# Editing an antibody against the molybdopterin synthase sulfur carrier subunit

The target is the bacterial molybdopterin synthase sulfur carrier subunit: MQIQVHFYSYFKDLTGCTDTIETLTDGSTIDTLLKQLIERFPKLGGMQNSTLIAVGVEYQGRSYVLKAGDQVSLFPPVQGG

The starting antibody Fv, with heavy (H:) and light (L:) chains each numbered sequentially: VH: QITLKESGPTLVKPTQTLTLTCTVSGFSLTDAAVNWIRQPPGKALEWLGVIFPRIYTYYNAAFMSRLTITKDNSKNQVVLTMNNMDPVDTATYYCARDRPYASPYGLDYWGQGTLVTVSS VL: DIQMTQSPSSLSASVGDRVTITCKASQDVRYILAWYQQKPGKAPKLLIYDASNRHTGVPDRFSGSGYGTDFTFTISSLQPEDIATYFCQQDVRNPYTFGQGTKLEIK

The predicted pose of the binder on its target:
């Protein structure tokens, strides 16, 4: 299945892109997606515990089971300053 | 030729605000991130924070309550502001470039550094 | 925070010797590890990026290896101009952290 991923804030700078399409095995979770993205973009690994993840317009936990065509948005935590 | 150069006051009194400017040449601030790092005399390097090409910032949590990094892309300038300076903040302050989105990772070009002394 | 522990803290060696410095990360940093040279009174200079790749203009005698948590930096034949302090650094997790440094002197 293919999952469309959107990077927000400085995640755009850590990946060099605004969005990407990831191919995953059917039944894969957000956790699996994050691990695959960190393999491609290693500097995302430093924020993985603090990353906010939305599917469509709703935030989801890392155990959420993805469906083909899902739109996943990754947000870093907001820092003061 | 890629260069970075720190400028600003070399002596600051306790409680005052430090403002340092990093002036860059040979690359665009829209293409690379600029980090601030300090080195207290005889001690290890200590990362303070970074400003990314899209102007987002990320700070070391130990400093974020009093640290601000800003930039002006058209002036090739990155500015460090650190409030409430203390004698323990005496250090050489460096700005350094990285390209955070692809290999090669790391701080590939550094400024010469500027020693900031905090004392009465 | 990821702690970067270097060994040894200092060493003395002769011109032509093989020098080895190790760096241990407290957590997995994959290949995102750099080695810097800092000569007295000067800014650090990038020597090795991505654990094993020489930065532009760095002599062949400098090399690095490792993945994950255990890294090695080697000077294959020490030269007089190699007197410096050497630092490892991870820049995958905030705060980006440096090893405490290894001071290298020539006998």
């Amino acid at each position: 299945m293919q999952i469309q991923v959107h990077f927000y804030s400085y995640f755009k700078d850590l990946t060099g892109c605004t969005d990407t399409i990831e191919t995953l095995t059917d039944g894969s979770t957000i956790d699996t997606l994050l691990k695959q993205l960190i393999e491609r973009f290693p500097k995302l690994g430093g924020m993985q515990n603090s990353t906010l993840i939305a599917v469509g317009v709703e935030y989801q936990g890392r155990s959420y089971v993805l469906k083909a065509g899902d739109q996943v948005s990754l947000f870093p935590p907001v820092q003061g300053g | 030729q890629i260069t970075l150069k720190e400028s600003g006051p070399t002596l600051v009194k306790p409680t005052q605000t430090l403002t340092l400017t990093c002036t860059v040449s040979g690359f665009s601030l829209t293409d690379a991130a600029v980090n601030w790092i300090r080195q207290p005399p005889g001690k290890a390097l200590e990362w303070l924070g970074v400003i990314f090409p899209r102007i987002y910032t990320y700070y070391n949590a130990a400093f974020m309550s009093r640290l601000t990094i800003t930039k002006d892309n058209s002036k090739n300038q990155v500015v460090l502001t650190m409030n409430n300076m203390d004698p323990v903040d005496t250090a050489t302050y460096y700005c350094a470039r990285d390209r955070p989105y692809a290999s090669p990772y790391g701080l590939d070009y550094w400024g010469q550094g500027t020693l900031v002394t905090v004392s009465s | 925070d990821i702690q970067m522990t270097q060994s040894p803290s200092s060493l003395s060696a002769s011109v032509g010797d093989r020098v080895t410095i190790t760096c241990k990360a407290s957590q997995d940093v994959r290949y995102i590890l750099a080695w810097y040279q800092q000569k007295p009174g000067k800014a650090p200079k990038l020597l090795i990026y991505d654990a094993s790749n020489r930065h532009t203009g760095v002599p062949d005698r400098f090399s690095g290896s490792g993945y994950g948590t255990d890294f090695t930096f080697t000077i294959s034949s020490l030269q007089p101009e190699d007197i410096a302090t050497y630092f490892c650094q991870q820049d995958v997790r905030n705060p980006y952290t440096f090893g405490q440094g290894t001071k290298l002197e020539i006998k």

All structures and binding effects described here are computed predictions, not measurements.

## Round 1: H: phenylalanine 52 to histidine and H: proline 53 to histidine

The double histidine change in CDR-H2 seems to hurt predicted binding. It makes one ring more polar and removes proline's backbone constraint. Neither the starting design nor the variant can be placed reliably on the target, so contacts cannot explain the loss. The starting design remains the parent sequence.

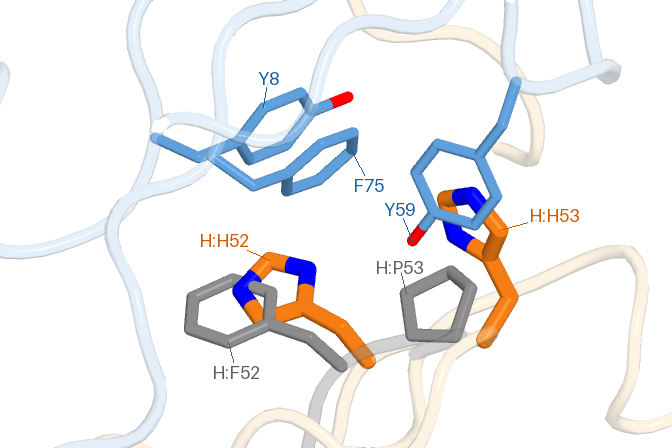
H: phenylalanine 52 and proline 53 to histidine near target Tyr8, Tyr59 and Phe75, with the old binder overlaid on the new pose (old side chains gray, new ones orange, target residues blue). The close-ups each come from a single predicted structure, whose polar contacts are dashed; the text follows the consensus of the predictions, so the two can differ.

## Round 2: L: tyrosine 96 to alanine

Alanine in place of L:Tyr96 gives a looser predicted binder than the parent sequence. A large aromatic side chain in CDR-L3 shrinks to a methyl group, which may cost useful surface, though both poses are uncertain.

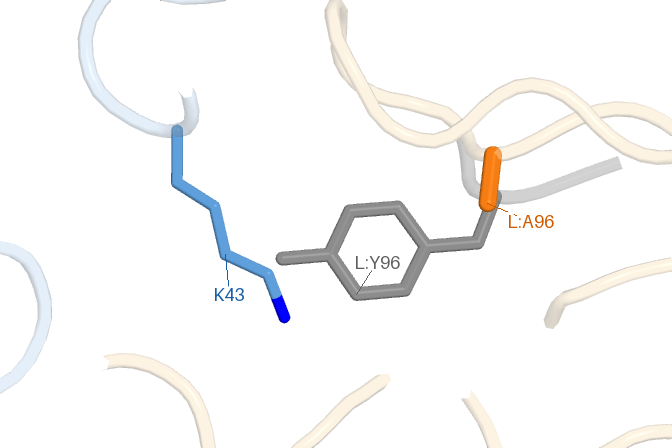
L: tyrosine 96 to alanine, with target Lys43.

## Round 3: H: arginine 54 to lysine

Swapping H:Arg54 for lysine is predicted to weaken binding. CDR-H2 keeps its positive charge, so arginine's reach or its broader hydrogen bonding may matter. No dependable pose confirms this.

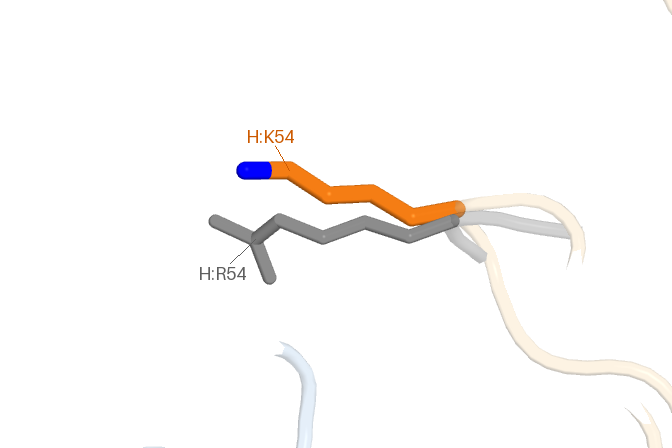
H: arginine 54 to lysine, with the old binder overlaid on the new pose and no target residue close enough to draw.

## Round 4: H: proline 100 to glutamate

All told, the H:Glu100 variant is expected to bind more weakly. The edit adds negative charge and backbone freedom to CDR-H3, and with the pose unresolved, either could be responsible.

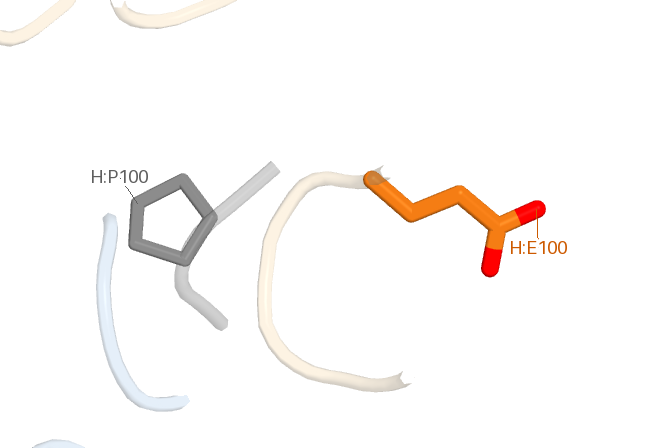
H: proline 100 to glutamate, with the old binder overlaid on the new pose and no target residue in range.

## Round 5: H: proline 53 to glutamine and H: tyrosine 58 to glutamine

The predicted effect of these two glutamines on affinity is detrimental. CDR-H2 trades two rings for flexible amides. There are no trustworthy contacts to compare, and the edits cannot be judged separately.

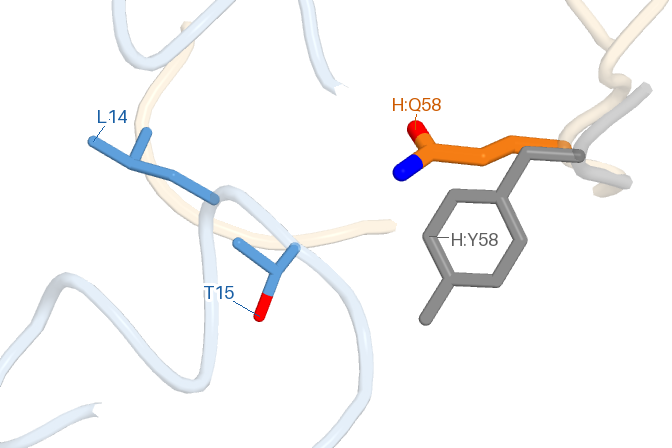
H: tyrosine 58 to glutamine near target Leu14 and Thr15, with the old binder overlaid on the new pose.

## Round 6: H: tyrosine 101 to aspartate and L: arginine 93 to tryptophan

Applied to the parent sequence, H:Asp101 with L:Trp93 disfavors modelled binding. CDR-H3 loses an aromatic ring, CDR-L3 gains one, and both become more negative. The placement is too uncertain to show which change matters.

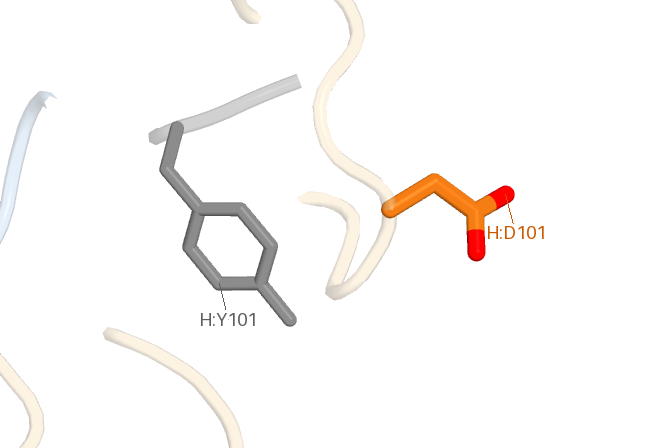
H: tyrosine 101 to aspartate, with the old binder overlaid on the new pose and no target residue near enough to show.

## Round 7: L: valine 92 to serine

The change from L:Val92 to serine seems to hurt computed binding. This CDR-L3 position may prefer a larger or less polar side chain, an inference from chemistry alone because neither pose is secure.

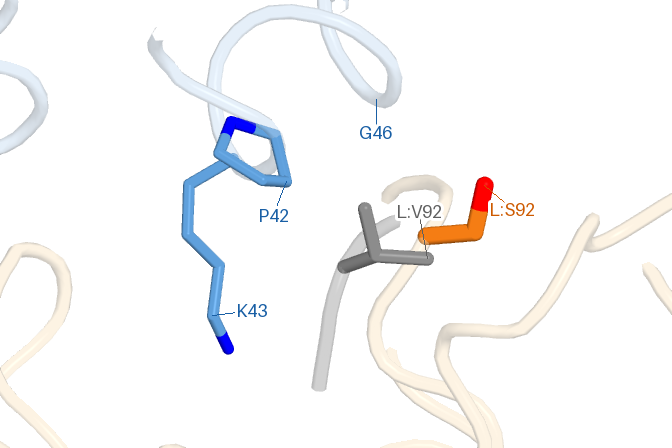
L: valine 92 to serine, with target Pro42, Lys43 and Gly46.

## Round 8: H: tyrosine 59 to glutamine and H: proline 100 to tyrosine

Here H:Gln59 and H:Tyr100 are evaluated together, and the result is a looser predicted binder. The pose stays unsettled. Two very different replacements for H:Pro100 have now fared poorly, which suggests proline helps shape CDR-H3, although the CDR-H2 edit could also account for this loss.

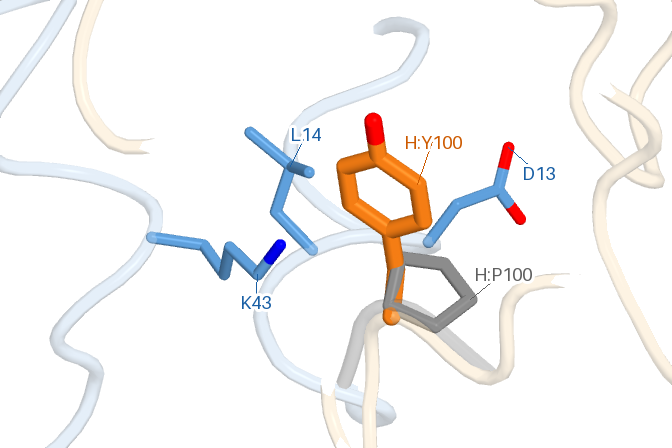
H: proline 100 to tyrosine, with target Asp13, Leu14 and Lys43.

## Round 9: H: tyrosine 105 to phenylalanine

Phenylalanine in place of H:Tyr105 is predicted to weaken binding. Only a hydroxyl leaves CDR-H3, so that group appears useful, but the models offer no reliable partner for it.

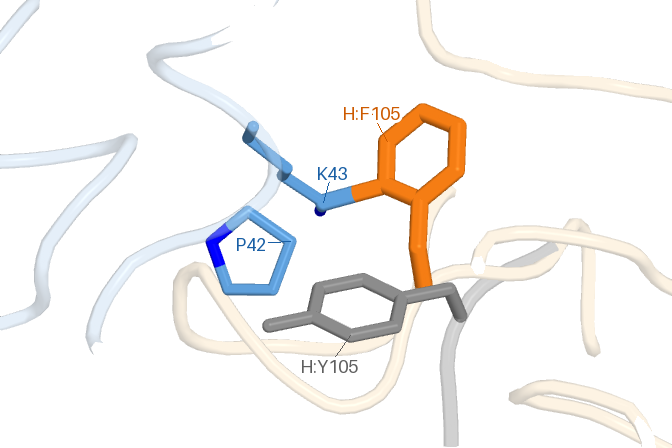
H: tyrosine 105 to phenylalanine, with target Pro42 and Lys43.

## Round 10: H: aspartate 98 to arginine

Overall, the H:Arg98 variant is computed to bind more weakly. Reversing a charge and adding bulk at the base of CDR-H3 could disturb the loop or its approach to the target. The uncertain poses leave both possibilities open.

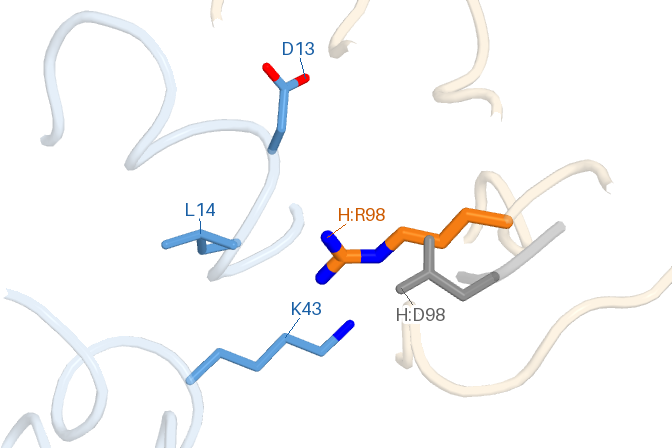
H: aspartate 98 to arginine, with target Asp13, Leu14 and Lys43.

## Round 11: H: tyrosine 105 to lysine and L: tyrosine 96 to phenylalanine

The expected effect of H:Lys105 with L:Phe96 on affinity is detrimental. Again no firm pose explains it, but it agrees with rounds 2 and 9, where each tyrosine is replaced alone. The parent sequence is still the starting design.

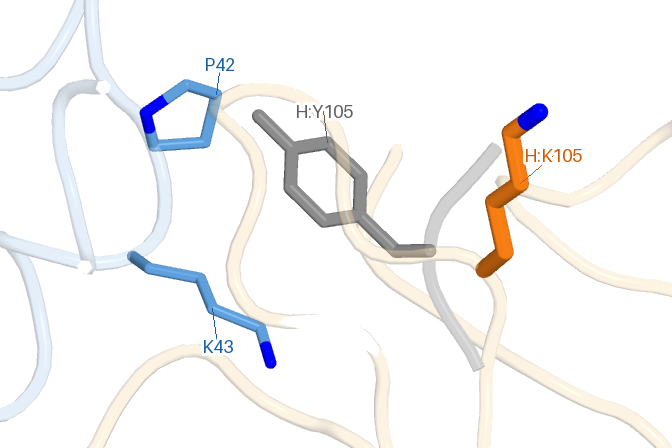
H: tyrosine 105 to lysine, with target Pro42 and Lys43.

## Round 12: H: tyrosine 58 to phenylalanine and L: arginine 93 to serine

Applied to the parent sequence, H:Phe58 with L:Ser93 favors predicted binding, and the antibody now settles into a well-defined pose. H:Phe58 in CDR-H2 rests against target Tyr10, Leu14 and Gln79, a partly nonpolar patch that suits an aromatic ring. L:Ser93 in CDR-L3 just grazes target Gly46.

Glycine leaves the target's backbone exposed, and a small serine may approach it more easily than a long, charged arginine. Because the edits arrive together, neither can take sole credit. Both are carried forward.

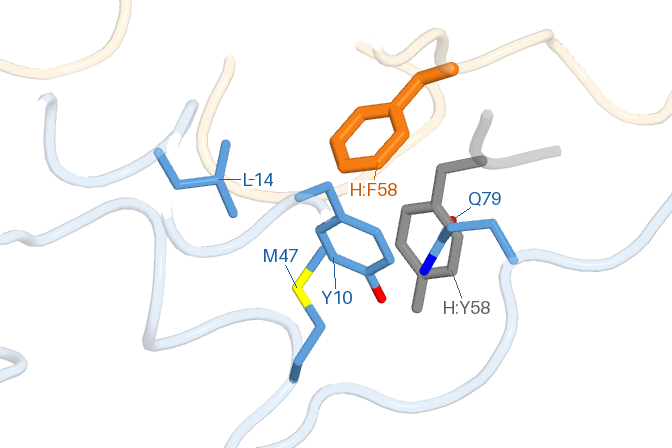
H: tyrosine 58 to phenylalanine, with target Tyr10, Leu14, Met47 and Gln79.

## Round 13: H: phenylalanine 58 to tyrosine and L: asparagine 94 to leucine

Restoring H:Tyr58 while introducing L:Leu94 seems to help modelled binding. L:Asn94 makes a hydrogen bond to target Gln79, whereas leucine lies against target Tyr10 and Met47, whose ring and thioether are natural partners for a hydrocarbon side chain. H:Tyr58 keeps the contacts with target Tyr10 and Gln79 but drops the one with Leu14.

Other CDR-H2 contacts shift too. H:Phe52 now meets target Tyr10, H:Pro53 meets target Asp13, and H:Arg54 forms a hydrogen bond to the backbone of target Lys12, while H:Tyr56 loses touch with target Asp13. Fuller packing around target Tyr10 plausibly outweighs what is lost, though the two edits are not separated. Both enter the parent sequence.

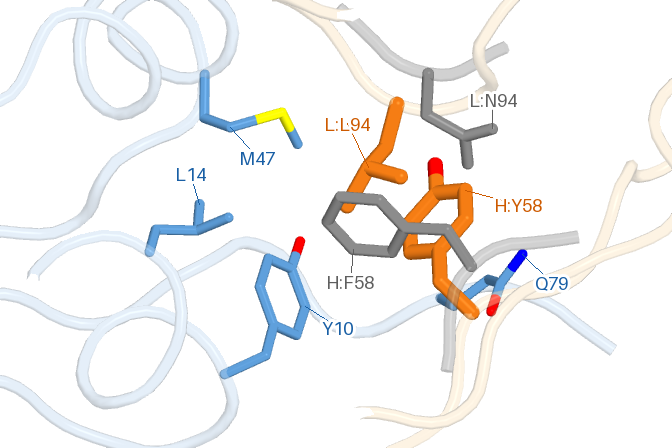
H: phenylalanine 58 to tyrosine and L: asparagine 94 to leucine, with target Tyr10, Leu14, Met47 and Gln79.

## Round 14: H: tyrosine 56 to asparagine and L: tyrosine 96 to arginine

With H:Asn56 and L:Arg96, the result is a far looser predicted binder than the parent sequence. Before the edits, H:Tyr56 leans on target Ser9 and Tyr10, and L:Tyr96 hydrogen bonds to target Lys43. Afterward, the antibody can no longer be placed with confidence.

Asparagine offers less packing surface than tyrosine, and arginine would bring a positive charge toward the target's lysine. Either could contribute to the large drop, and neither is kept.

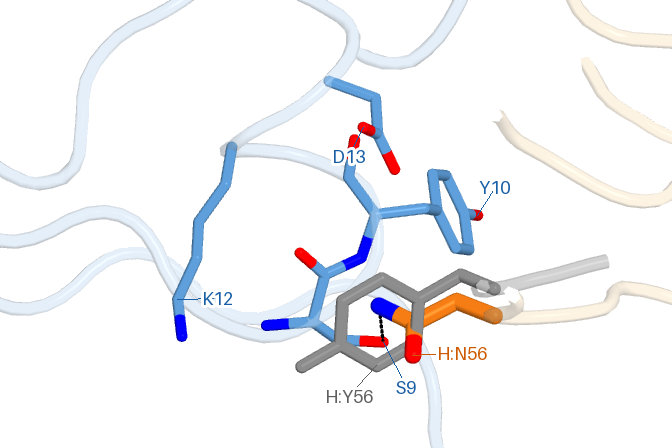
H: tyrosine 56 to asparagine, with target Ser9, Tyr10, Lys12 and Asp13.

## Round 15: L: valine 92 to phenylalanine

Replacing L:Val92 with phenylalanine is predicted to strengthen binding. Valine only brushes target Pro42, Lys43 and Gly46, while phenylalanine sits against target Gly45 and Gly46. Elsewhere, L:Arg30 gives up a hydrogen bond to the backbone of target Ile38.

Adjacent glycines expose a stretch of helix backbone that a broad ring can probably cover better than valine can. That reading also fits round 7, where the smaller serine does worse than valine. L:Phe92 joins the parent sequence.

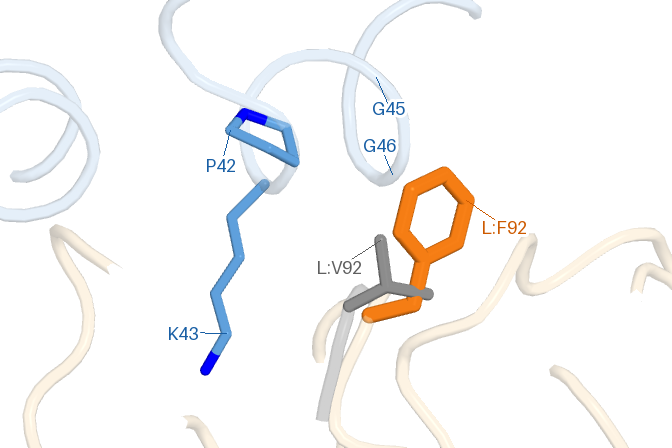
L: valine 92 to phenylalanine, with target Pro42, Lys43, Gly45 and Gly46.

## Round 16: L: tyrosine 31 to phenylalanine and L: tyrosine 96 to histidine

All told, the variant with L:Phe31 and L:His96 is expected to bind more weakly. In CDR-L1, phenylalanine rests on target Pro42 as tyrosine does. Histidine, however, replaces the hydrogen bond from L:Tyr96 to target Lys43 with a glancing contact, and L:Ile32 loses its packing against the same lysine.

The shorter histidine may fail to hold that lysine in place, though a cost from L:Phe31 cannot be excluded. The parent sequence stays as it is.

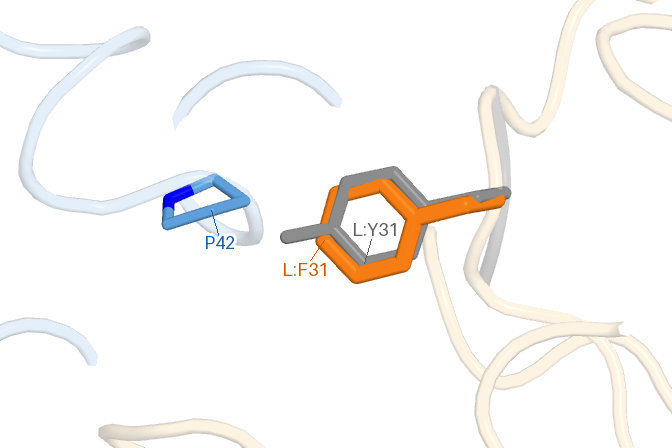
L: tyrosine 31 to phenylalanine, with target Pro42.

## The resulting design

The best design in the series is the round 15 variant: VH: QITLKESGPTLVKPTQTLTLTCTVSGFSLTDAAVNWIRQPPGKALEWLGVIFPRIYTYYNAAFMSRLTITKDNSKNQVVLTMNNMDPVDTATYYCARDRPYASPYGLDYWGQGTLVTVSS VL: DIQMTQSPSSLSASVGDRVTITCKASQDVRYILAWYQQKPGKAPKLLIYDASNRHTGVPDRFSGSGYGTDFTFTISSLQPEDIATYFCQQDFSLPYTFGQGTKLEIK

It differs from the start by three adjacent CDR-L3 edits: L: valine 92 to phenylalanine, L: arginine 93 to serine and L: asparagine 94 to leucine. Its interface is modelled with confidence, and its predicted binding is far better than the starting design's.

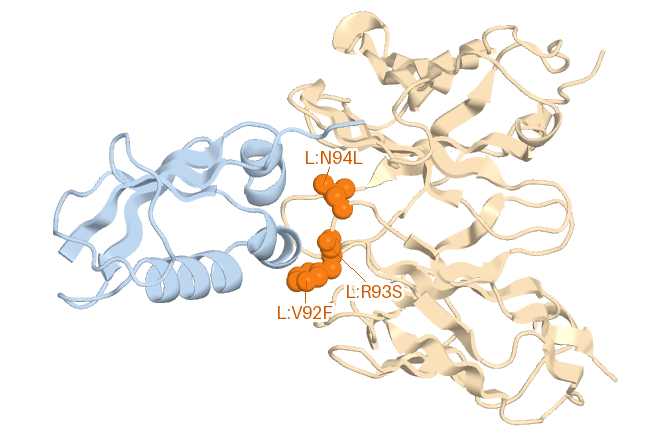
The whole final complex, with the target pale blue, the binder pale orange and the side chains that differ from the start as orange spheres.

## What this target wants from a binder

The predictions favor a CDR-L3 that fits closely against target Gly45, Gly46 and Met47. Aromatic L:Phe92 covers the glycines, small polar L:Ser93 hydrogen bonds to the backbone of target Gly46, and nonpolar L:Leu94 spans target Met47 and Tyr10. Of these edits, only the phenylalanine is tested alone.

They also favor surrounding target Lys43 with an acid and neutral side chains. L:Asp91 supplies a salt bridge and L:Tyr96 a hydrogen bond, while L:Ile32 and H:Tyr105 press against both the lysine and target Pro42, which L:Tyr31 also touches.

On the heavy chain, the favored arrangement gathers the rings of H:Phe52, H:Tyr56 and H:Tyr58 around target Tyr10. H:Arg54 pairs its charge with target Asp13 and bonds to the backbone of target Lys12, and H:Tyr101 covers target Leu14 through Gly16. The H:Tyr59 backbone and framework H:Met64 engage the target's tail around Gln79.

The predictions argue against replacing H:Asp98, H:Pro100 or L:Tyr96, and against a small polar residue in place of L:Phe92. Even the conservative edits H: arginine 54 to lysine and H: tyrosine 105 to phenylalanine are computed to weaken the starting design's binding, so matching only the charge or the ring appears insufficient at those positions.